The starting design is an 84-residue minibinder that lays its second and third helices against a DUF2187 domain-containing protein from Streptococcus.

Target: MWDILITQLYVGRLTGIFEVKSDKRKERYTGQVTEISPSKITIKTADKYQLLQVADILGISLMEELTDE

Starting design: SKEEIAIKFLEELLKIAKKIKSKSSNNTIFILEVFKRLFENGEVDEETLSFIIYALEFLVEEYYEEFSEEIRELFEKFIRFLKN

In silico complex, binder last:
């Protein structure tokens, strides 16, 4: 379901905001996709690499940045 | 049809990519499978085609050193086909 958007973020080197389920709550991670597989993705956040299960992803949005063009 | 030819290119690329035993193989396989599904479902309009071409060029550039000449040549043939 998310695979097209994940691809777009990866090849565009864009920062995404990933909302994922974790036990009984939602967690948010912000970063760039660096590795992809059918079940998992790795994103680089500000200070570390974070592994996410694709099945746990509840939402992905593009972090819109003010661009100077 | 152009869609059938594109699917054949993607199938060939996937066959070679699955033989590569590295991190670039997983990323490449994931992306090629997405594009194959888009062509199979008739979901490739002009904007999507432009993105597909960009992504294929990205893969060749990003993994140039990891790709053999065989897979690089096939990527380039596919890109040329899509641009025509």
């Amino acid at each position: 379901m998310w695979d097209i958007l994940i691809t777009q973020l990866y090849v565009g080197r864009l920062t995404g905001i990933f909302e994922v389920k974790s036990d009984k709550r939602k967690e948010r991670y912000t970063g760039q996709v660096t590795e992809i597989s059918p079940s998992k993705i790795t994103i680089k956040t500000a200070d570390k690499y974070q592994l996410l299960q694709v099945a746990d992803i509840l939402g992905i949005s593009l972090m819109e940045e003010l661009t100077d063009e | 049809s152009k869609e059938e030819i594109a699917i054949k290119f993607l199938e060939e690329l996937l066959k070679i990519a699955k033989k590569i035993k590295s991190k670039s193989s997983n990323n490449t396989i994931f992306i090629l499978e997405v594009f194959k599904r888009l062509f199979e479902n008739g979901e490739v309009d002009e904007e999507t085609l432009s993105f597909i071409i960009y992504a294929l060029e990205f893969l060749v550039e990003e993994y140039y050193e990891e790709f053999s000449e065989e897979i690089r040549e096939l990527f380039e043939k596919f890109i040329r086909f899509l641009k025509n």

All structures and binding outcomes here are computed predictions, and none is an experimental measurement.

On binder helix 2, Phe30, Ile31 and Val34 cover a patch that includes target Ile4, Thr7 and Ile36. On helix 3, Phe51, Tyr54, Ala55 and Phe58 surround target Val11. Binder Arg37 and Glu62 form salt bridges with target Asp3 and Arg13, respectively. Each trial changes the running best, initially this design, and only favored changes carry forward.

## Trial 1

What happens when K23R and F51Y swap two interface residues for close relatives?

Prediction: The modelled interaction gets weaker. Binder Arg23 adds a salt bridge with target Glu35. Tyr51, however, gives up phenylalanine's packing against target Thr7 and Val11, while hydrogen bonding to the backbone of Thr7 and Gln8. The new polar contacts may not repay the lost packing.

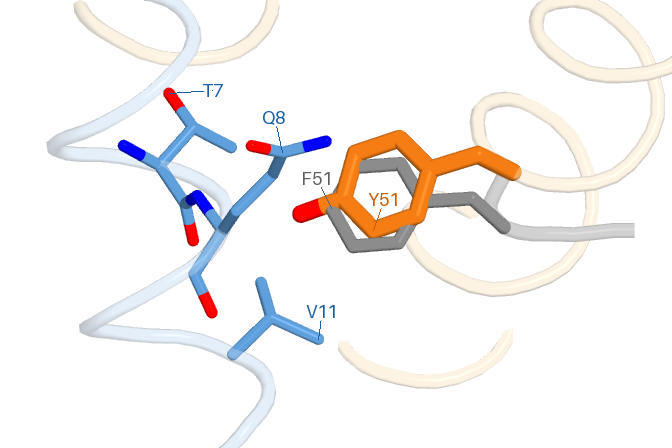
F51Y, with the old side chain in gray, the new in orange, and target Thr7, Gln8 and Val11 in blue. Dashes in these pictures mark polar contacts in a single prediction; a bond that most other predictions lack is treated as absent in the text.

## Trial 2

How does the complex respond to F51R and F58G on helix 3?

Prediction: The calculation strongly disfavors the pair, and the binder cannot be placed reliably. Both phenylalanines lay against target Val11, so a charged chain and a glycine probably strip away much of its nonpolar cover.

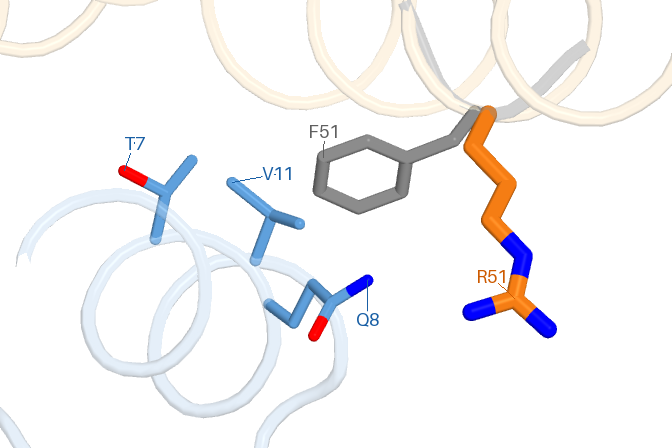
F51R, overlaid on the earlier pose, near target Thr7, Gln8 and Val11.

## Trial 3

What do F30L and I31Y do in the middle of helix 2?

Prediction: They are predicted to impair binding severely. Both original residues touched target Ile36, and the variant has no dependable arrangement to inspect. Leucine may cover too little, or tyrosine may crowd the space beside target Thr7 and Tyr10.

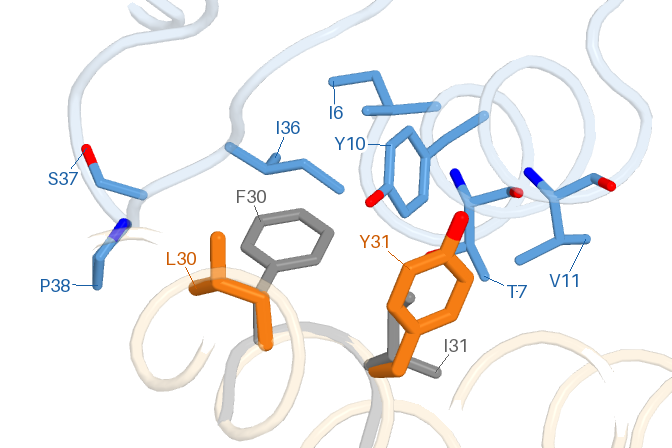
F30L and I31Y, overlaid on the earlier pose, near target Ile6, Thr7, Tyr10 and Ile36.

## Trial 4

Which way do N26M and F35Y, also on helix 2, move the design?

Prediction: They are expected to destabilize the complex. Binder Asn26 only grazed target Ile36, whereas Met26 rests on target Ser37. Tyr35 keeps phenylalanine's contact with target Thr7. These contacts do not explain the decline.

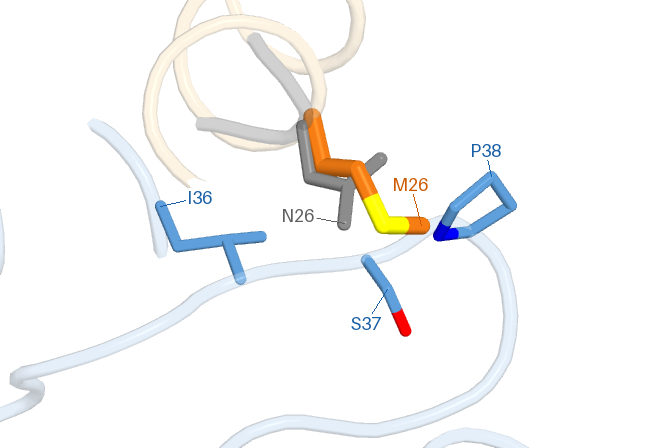
N26M beside target Ile36, Ser37 and Pro38.

## Trial 5

What follows from K23P and F30Y on the same helix?

Prediction: The modelled interaction gets stronger, and both changes enter the running best. Binder Pro23 loses lysine's contact with target Glu35. Tyr30 stays against target Asp3, Ile36 and Ser37 but leaves Ile6. A hydroxyl may suit this partly polar patch, though the contacts show no clear source for the gain.

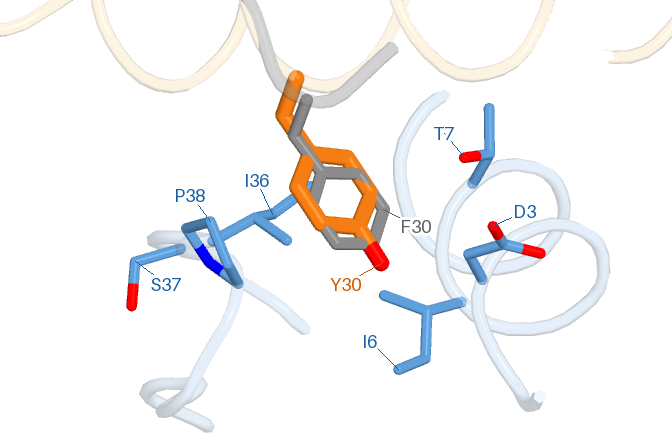
F30Y among target Asp3, Ile6, Ile36 and Ser37.

## Trial 6

How do K21G, in a loop, and T48M, on helix 3, fare?

Prediction: The calculation favors them, and both carry forward. Binder position 21 has no lasting target contact before or after. Met48 just reaches target Ile4 and Gln8, where threonine made no steady contact. The longer chain may extend the interface, or glycine may ease the loop.

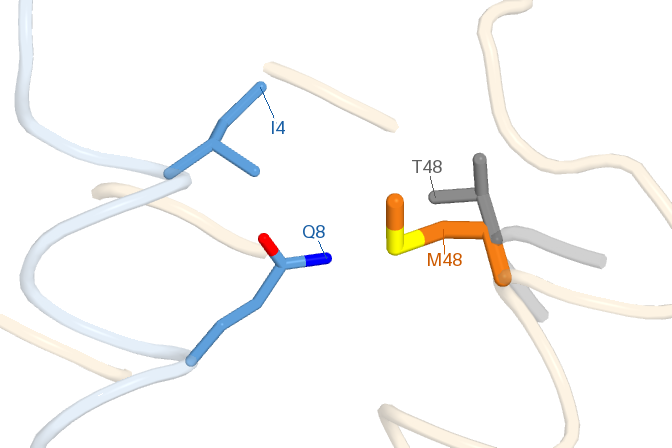
T48M near target Ile4 and Gln8.

## Trial 7

What if Y30M and Y54W replace two interface tyrosines?

Prediction: The modelled interaction gets much weaker. Binder Met30 keeps target Ile36 and Ser37 and adds Pro38, but loses Asp3. Trp54 fails to maintain tyrosine's contact with target Val11, suggesting that the larger ring fits poorly. Either loss could matter.

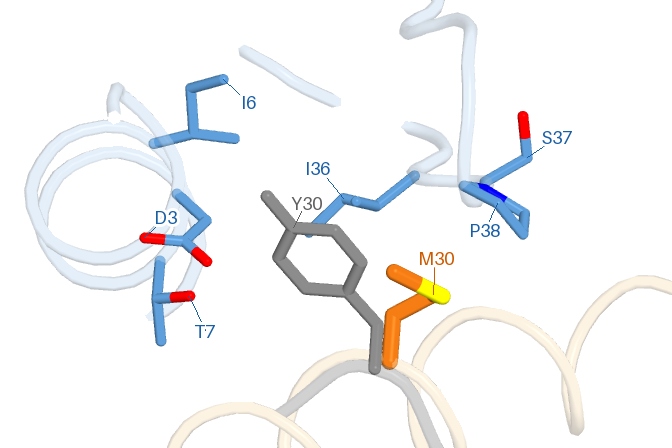
Y30M among target Asp3, Ile36, Ser37 and Pro38.

## Trial 8

What is the effect of R37K together with M48P?

Prediction: The pair is predicted to destabilize the complex greatly. Binder Lys37 preserves the salt bridge to target Asp3, while Pro48 loses methionine's light touch on target Ile4 and Gln8. Proline, lacking a backbone hydrogen bond donor, may also disturb helix 3.

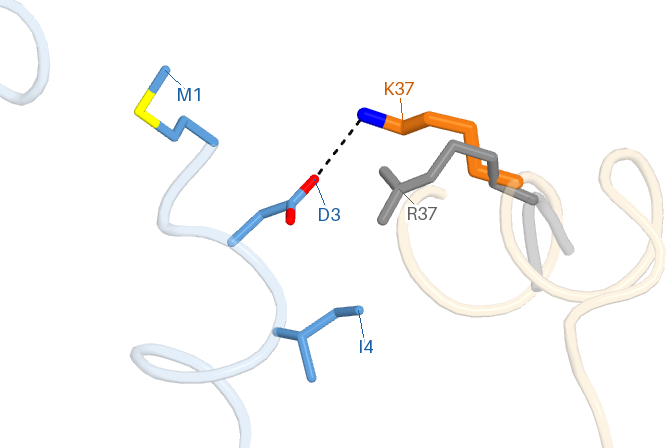
R37K near target Met1, Asp3 and Ile4.

## Trial 9

And if R37K comes with M48S instead?

Prediction: This too is strongly disfavored by the calculation. The bridge to target Asp3 again survives, and binder Ser48 makes no steady target contact. Proline alone therefore cannot explain both trials. Methionine's reach or arginine's broad charged group may matter, but neither is tested separately.

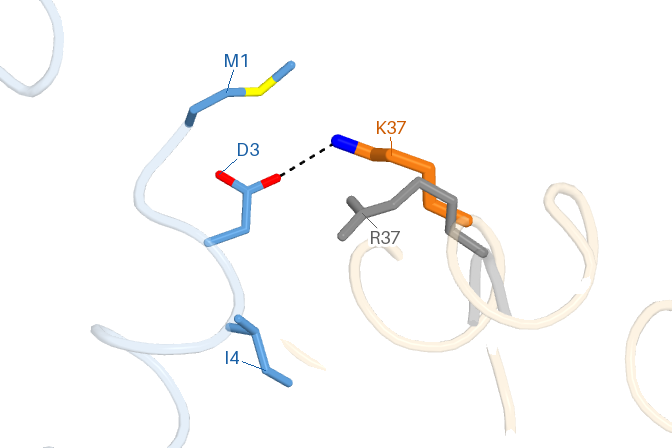
R37K beside target Met1, Asp3 and Ile4.

## Trial 10

Where do N27Y and F35N on helix 2 lead?

Prediction: They are expected to impair binding badly, and the binder's placement becomes uncertain. Binder Asn27 hydrogen bonded to target Tyr10 and the backbone of Thr34 and Ile36, a network that bulky tyrosine probably cannot reproduce. F35N also removes a ring that lay against target Thr7.

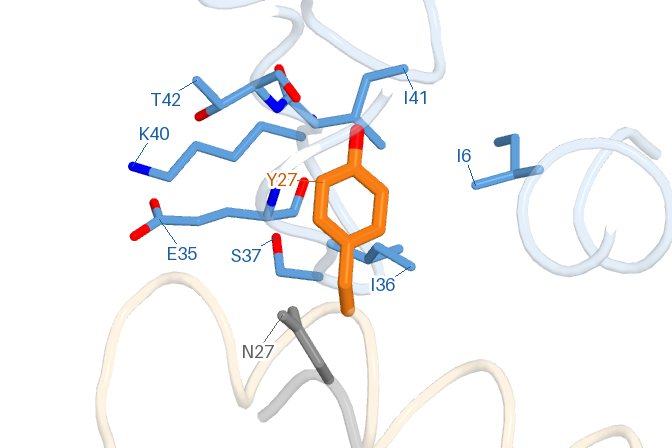
N27Y, overlaid on the earlier pose, near target Glu35, Ile36 and Ser37.

## Trial 11

What comes of the smaller side chains of V34A and Y54L?

Prediction: A large destabilization of the complex is computed. Binder Ala34 touches target Asp3 but no longer Ile4, and Leu54 only brushes target Val11. Both seem too small to maintain the earlier hydrophobic packing.

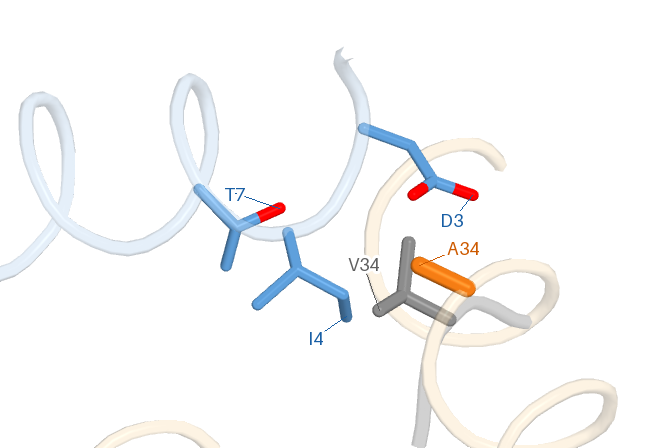
V34A facing target Asp3, Ile4 and Thr7.

## Trial 12

How does helix 3 take A55R and Y63L?

Prediction: The calculation heavily disfavors them and finds no trustworthy bound arrangement. Binder Ala55 sat against target Val11, where a long, charged arginine probably lacks room. Leu63 has no hydroxyl to repeat tyrosine's hydrogen bond with target Tyr10.

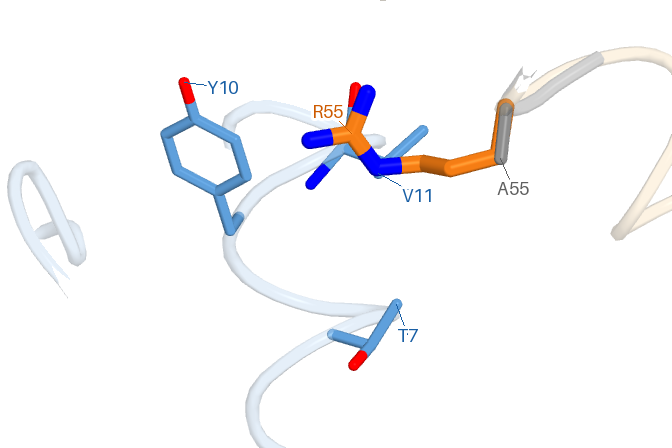
A55R, overlaid on the earlier pose, near target Thr7, Tyr10 and Val11.

## Trial 13

What do N27A and F58H do around target Tyr10?

Prediction: They are predicted to impair binding. Binder Ala27 rests against target Tyr10 and Ile36 without asparagine's hydrogen bonds. His58 retains target Val11 but loses Tyr10. Added packing by binder Tyr30 and Ile31 apparently does not compensate.

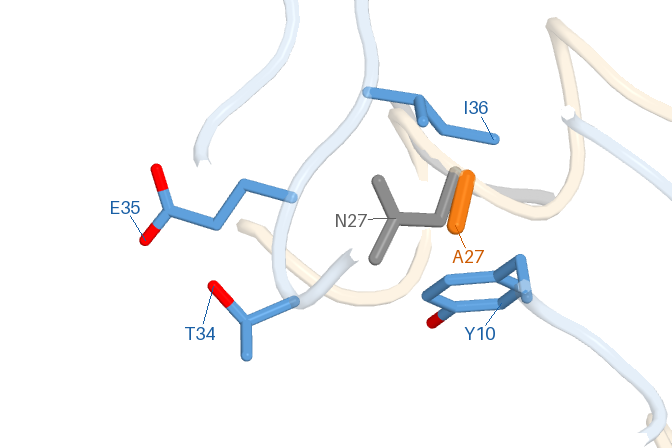
N27A beside target Tyr10, Thr34, Glu35 and Ile36.

## Trial 14

What happens with N27G and F51H, one on each contact helix?

Prediction: The modelled interaction gets far weaker. Binder Gly27 has just a backbone hydrogen bond to target Ile36 in place of asparagine's network. His51 skims target Gln8 and loses Thr7 and Val11, perhaps because its ring is smaller and more polar than phenylalanine's.

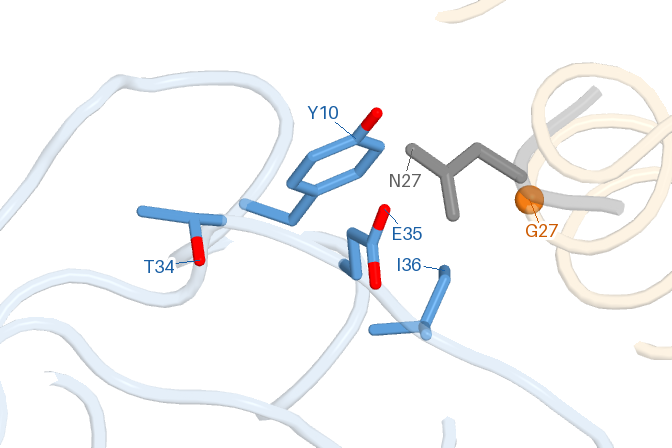
N27G beside target Tyr10, Thr34, Glu35 and Ile36.

## Trial 15

How do the neighboring changes E33N and V34L affect the complex?

Prediction: They are predicted to stabilize it, and both join the running best. Binder Leu34 keeps target Asp3 and Ile4 and also reaches Thr7, while position 33 still has no steady target contact.

Elsewhere, binder Tyr30, Met48 and Phe58 gain packing against target Pro38, Ile4 and Arg13, respectively, as binder Phe35 and Leu38 lose theirs. Leucine plausibly fills the space better, though Asn33 may contribute indirectly.

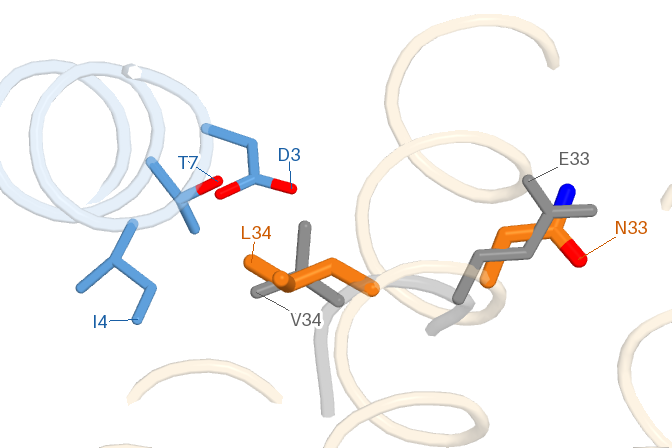
V34L and E33N with target Asp3, Ile4 and Thr7.

## Trial 16

What results from L34R, near target Asp3, combined with Y54A?

Prediction: Binding is expected to be greatly impaired. Binder Arg34 forms a salt bridge with target Asp3 but leaves Thr7, and binder Arg37 loses its own bridge, so one charge pair seems merely to replace another. Ala54 also lets go of target Val11.

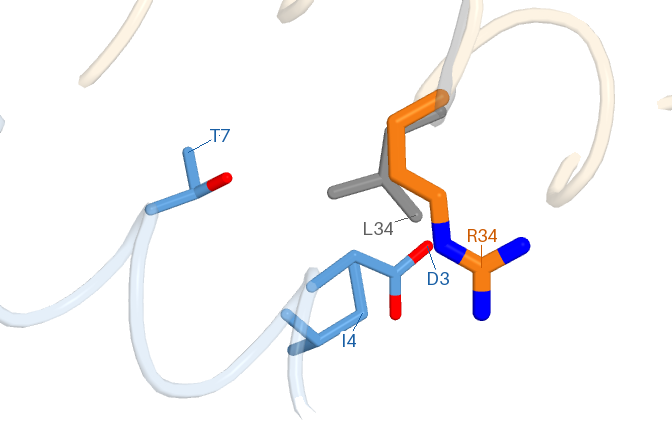
L34R facing target Asp3, Ile4 and Thr7.

## Trial 17

What if A55V and F58W add bulk around target Val11?

Prediction: The calculation strongly disfavors the pair. Both new residues still touch target Val11, and binder Trp58 hydrogen bonds to its backbone. Yet position 58 loses target Arg13, and binder Phe51 loses Val11, suggesting that the extra bulk displaces existing packing.

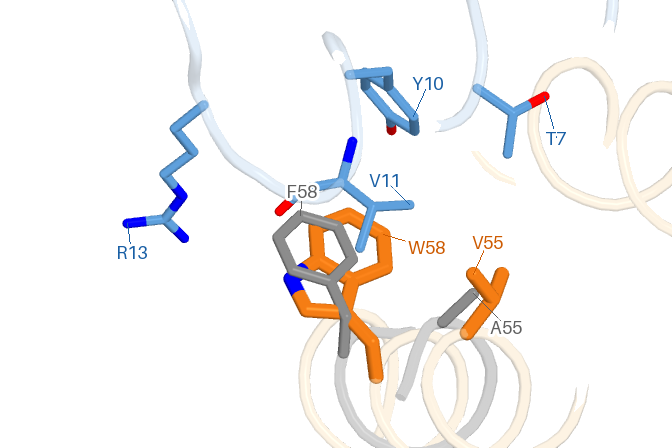
F58W and A55V with target Thr7, Tyr10, Val11 and Arg13.

## Trial 18

How does the interface receive the hydroxyl groups of L34T and F51Y?

Prediction: The modelled interaction weakens sharply. Binder Thr34 loses target Thr7, and Tyr51 keeps only target Gln8. As in trial 1, tyrosine forfeits packing against Thr7 and Val11, which points to a preference for a nonpolar ring.

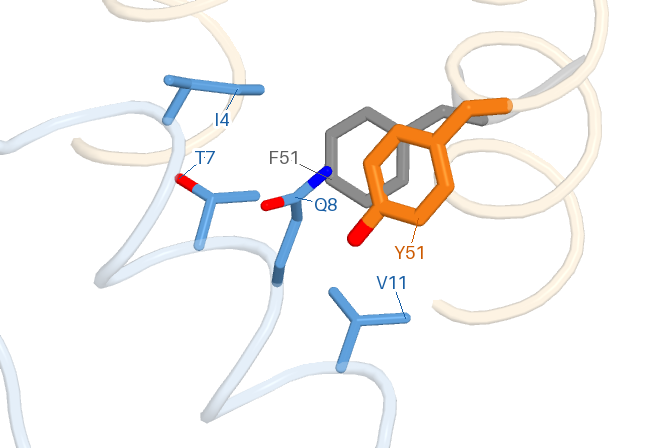
F51Y near target Ile4, Thr7, Gln8 and Val11.

## Trial 19

What is the outcome of L38I on helix 2 and E62K on helix 3?

Prediction: The changes are computed to destabilize the complex. Binder Ile38 sits more fully against target Ile4 than leucine did, but binder Phe51 loses target Val11. Lys62 touches target Tyr10 and puts a positive charge beside Arg13, where glutamate formed a salt bridge. Repulsion is a likely contributor.

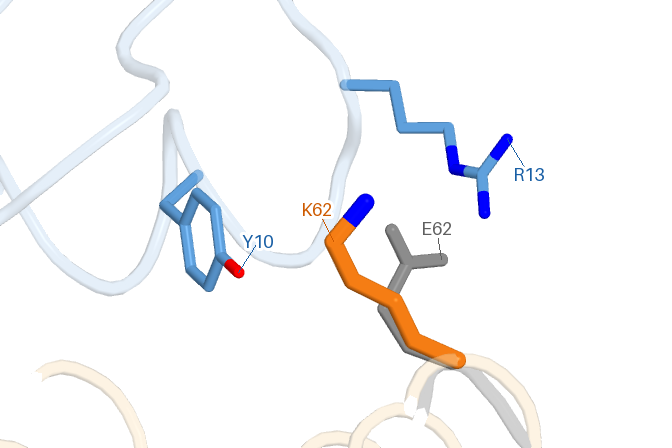
E62K near target Tyr10 and Arg13.

## The resulting design

The overall best comes from trial 15 and carries K21G, K23P, F30Y, E33N, V34L and T48M. Its interface is modelled with confidence, and its predicted binding is far stronger than that of the starting design.

Final design: SKEEIAIKFLEELLKIAKKIGSPSSNNTIYILNLFKRLFENGEVDEEMLSFIIYALEFLVEEYYEEFSEEIRELFEKFIRFLKN

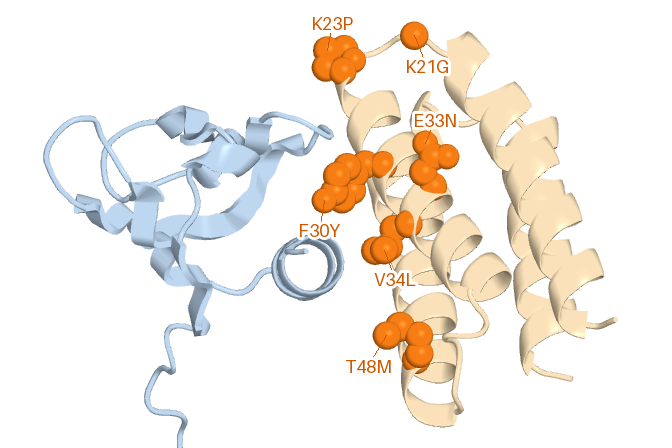
The final complex, with the target in pale blue, the binder in pale orange and side chains that differ from the start as orange spheres.

## What this target wants

Because the changes come in pairs, preferences at single positions are inferences. On binder helix 2, the predictions favor a compact hydrogen bonding side chain, Asn27, toward target Tyr10 and the nearby strand backbone. They also favor an aromatic ring at binder position 30 over target Asp3 and Ile36, with aliphatic Ile31 and Leu34 along the target helix.

On binder helix 3, they favor Phe51, Tyr54 and Phe58 around target Val11, with a small Ala55 among them and Met48 reaching target Ile4. Binder Arg37 and Glu62 complement the charges of target Asp3 and Arg13, and binder Tyr63 hydrogen bonds to target Tyr10.

The predictions disfavor designs with polar replacements at binder position 51, small or charged ones at 34, a positive charge at 62, or either more bulk or less cover around target Val11. An added hydrogen bond or salt bridge is not expected to help when it costs this close packing.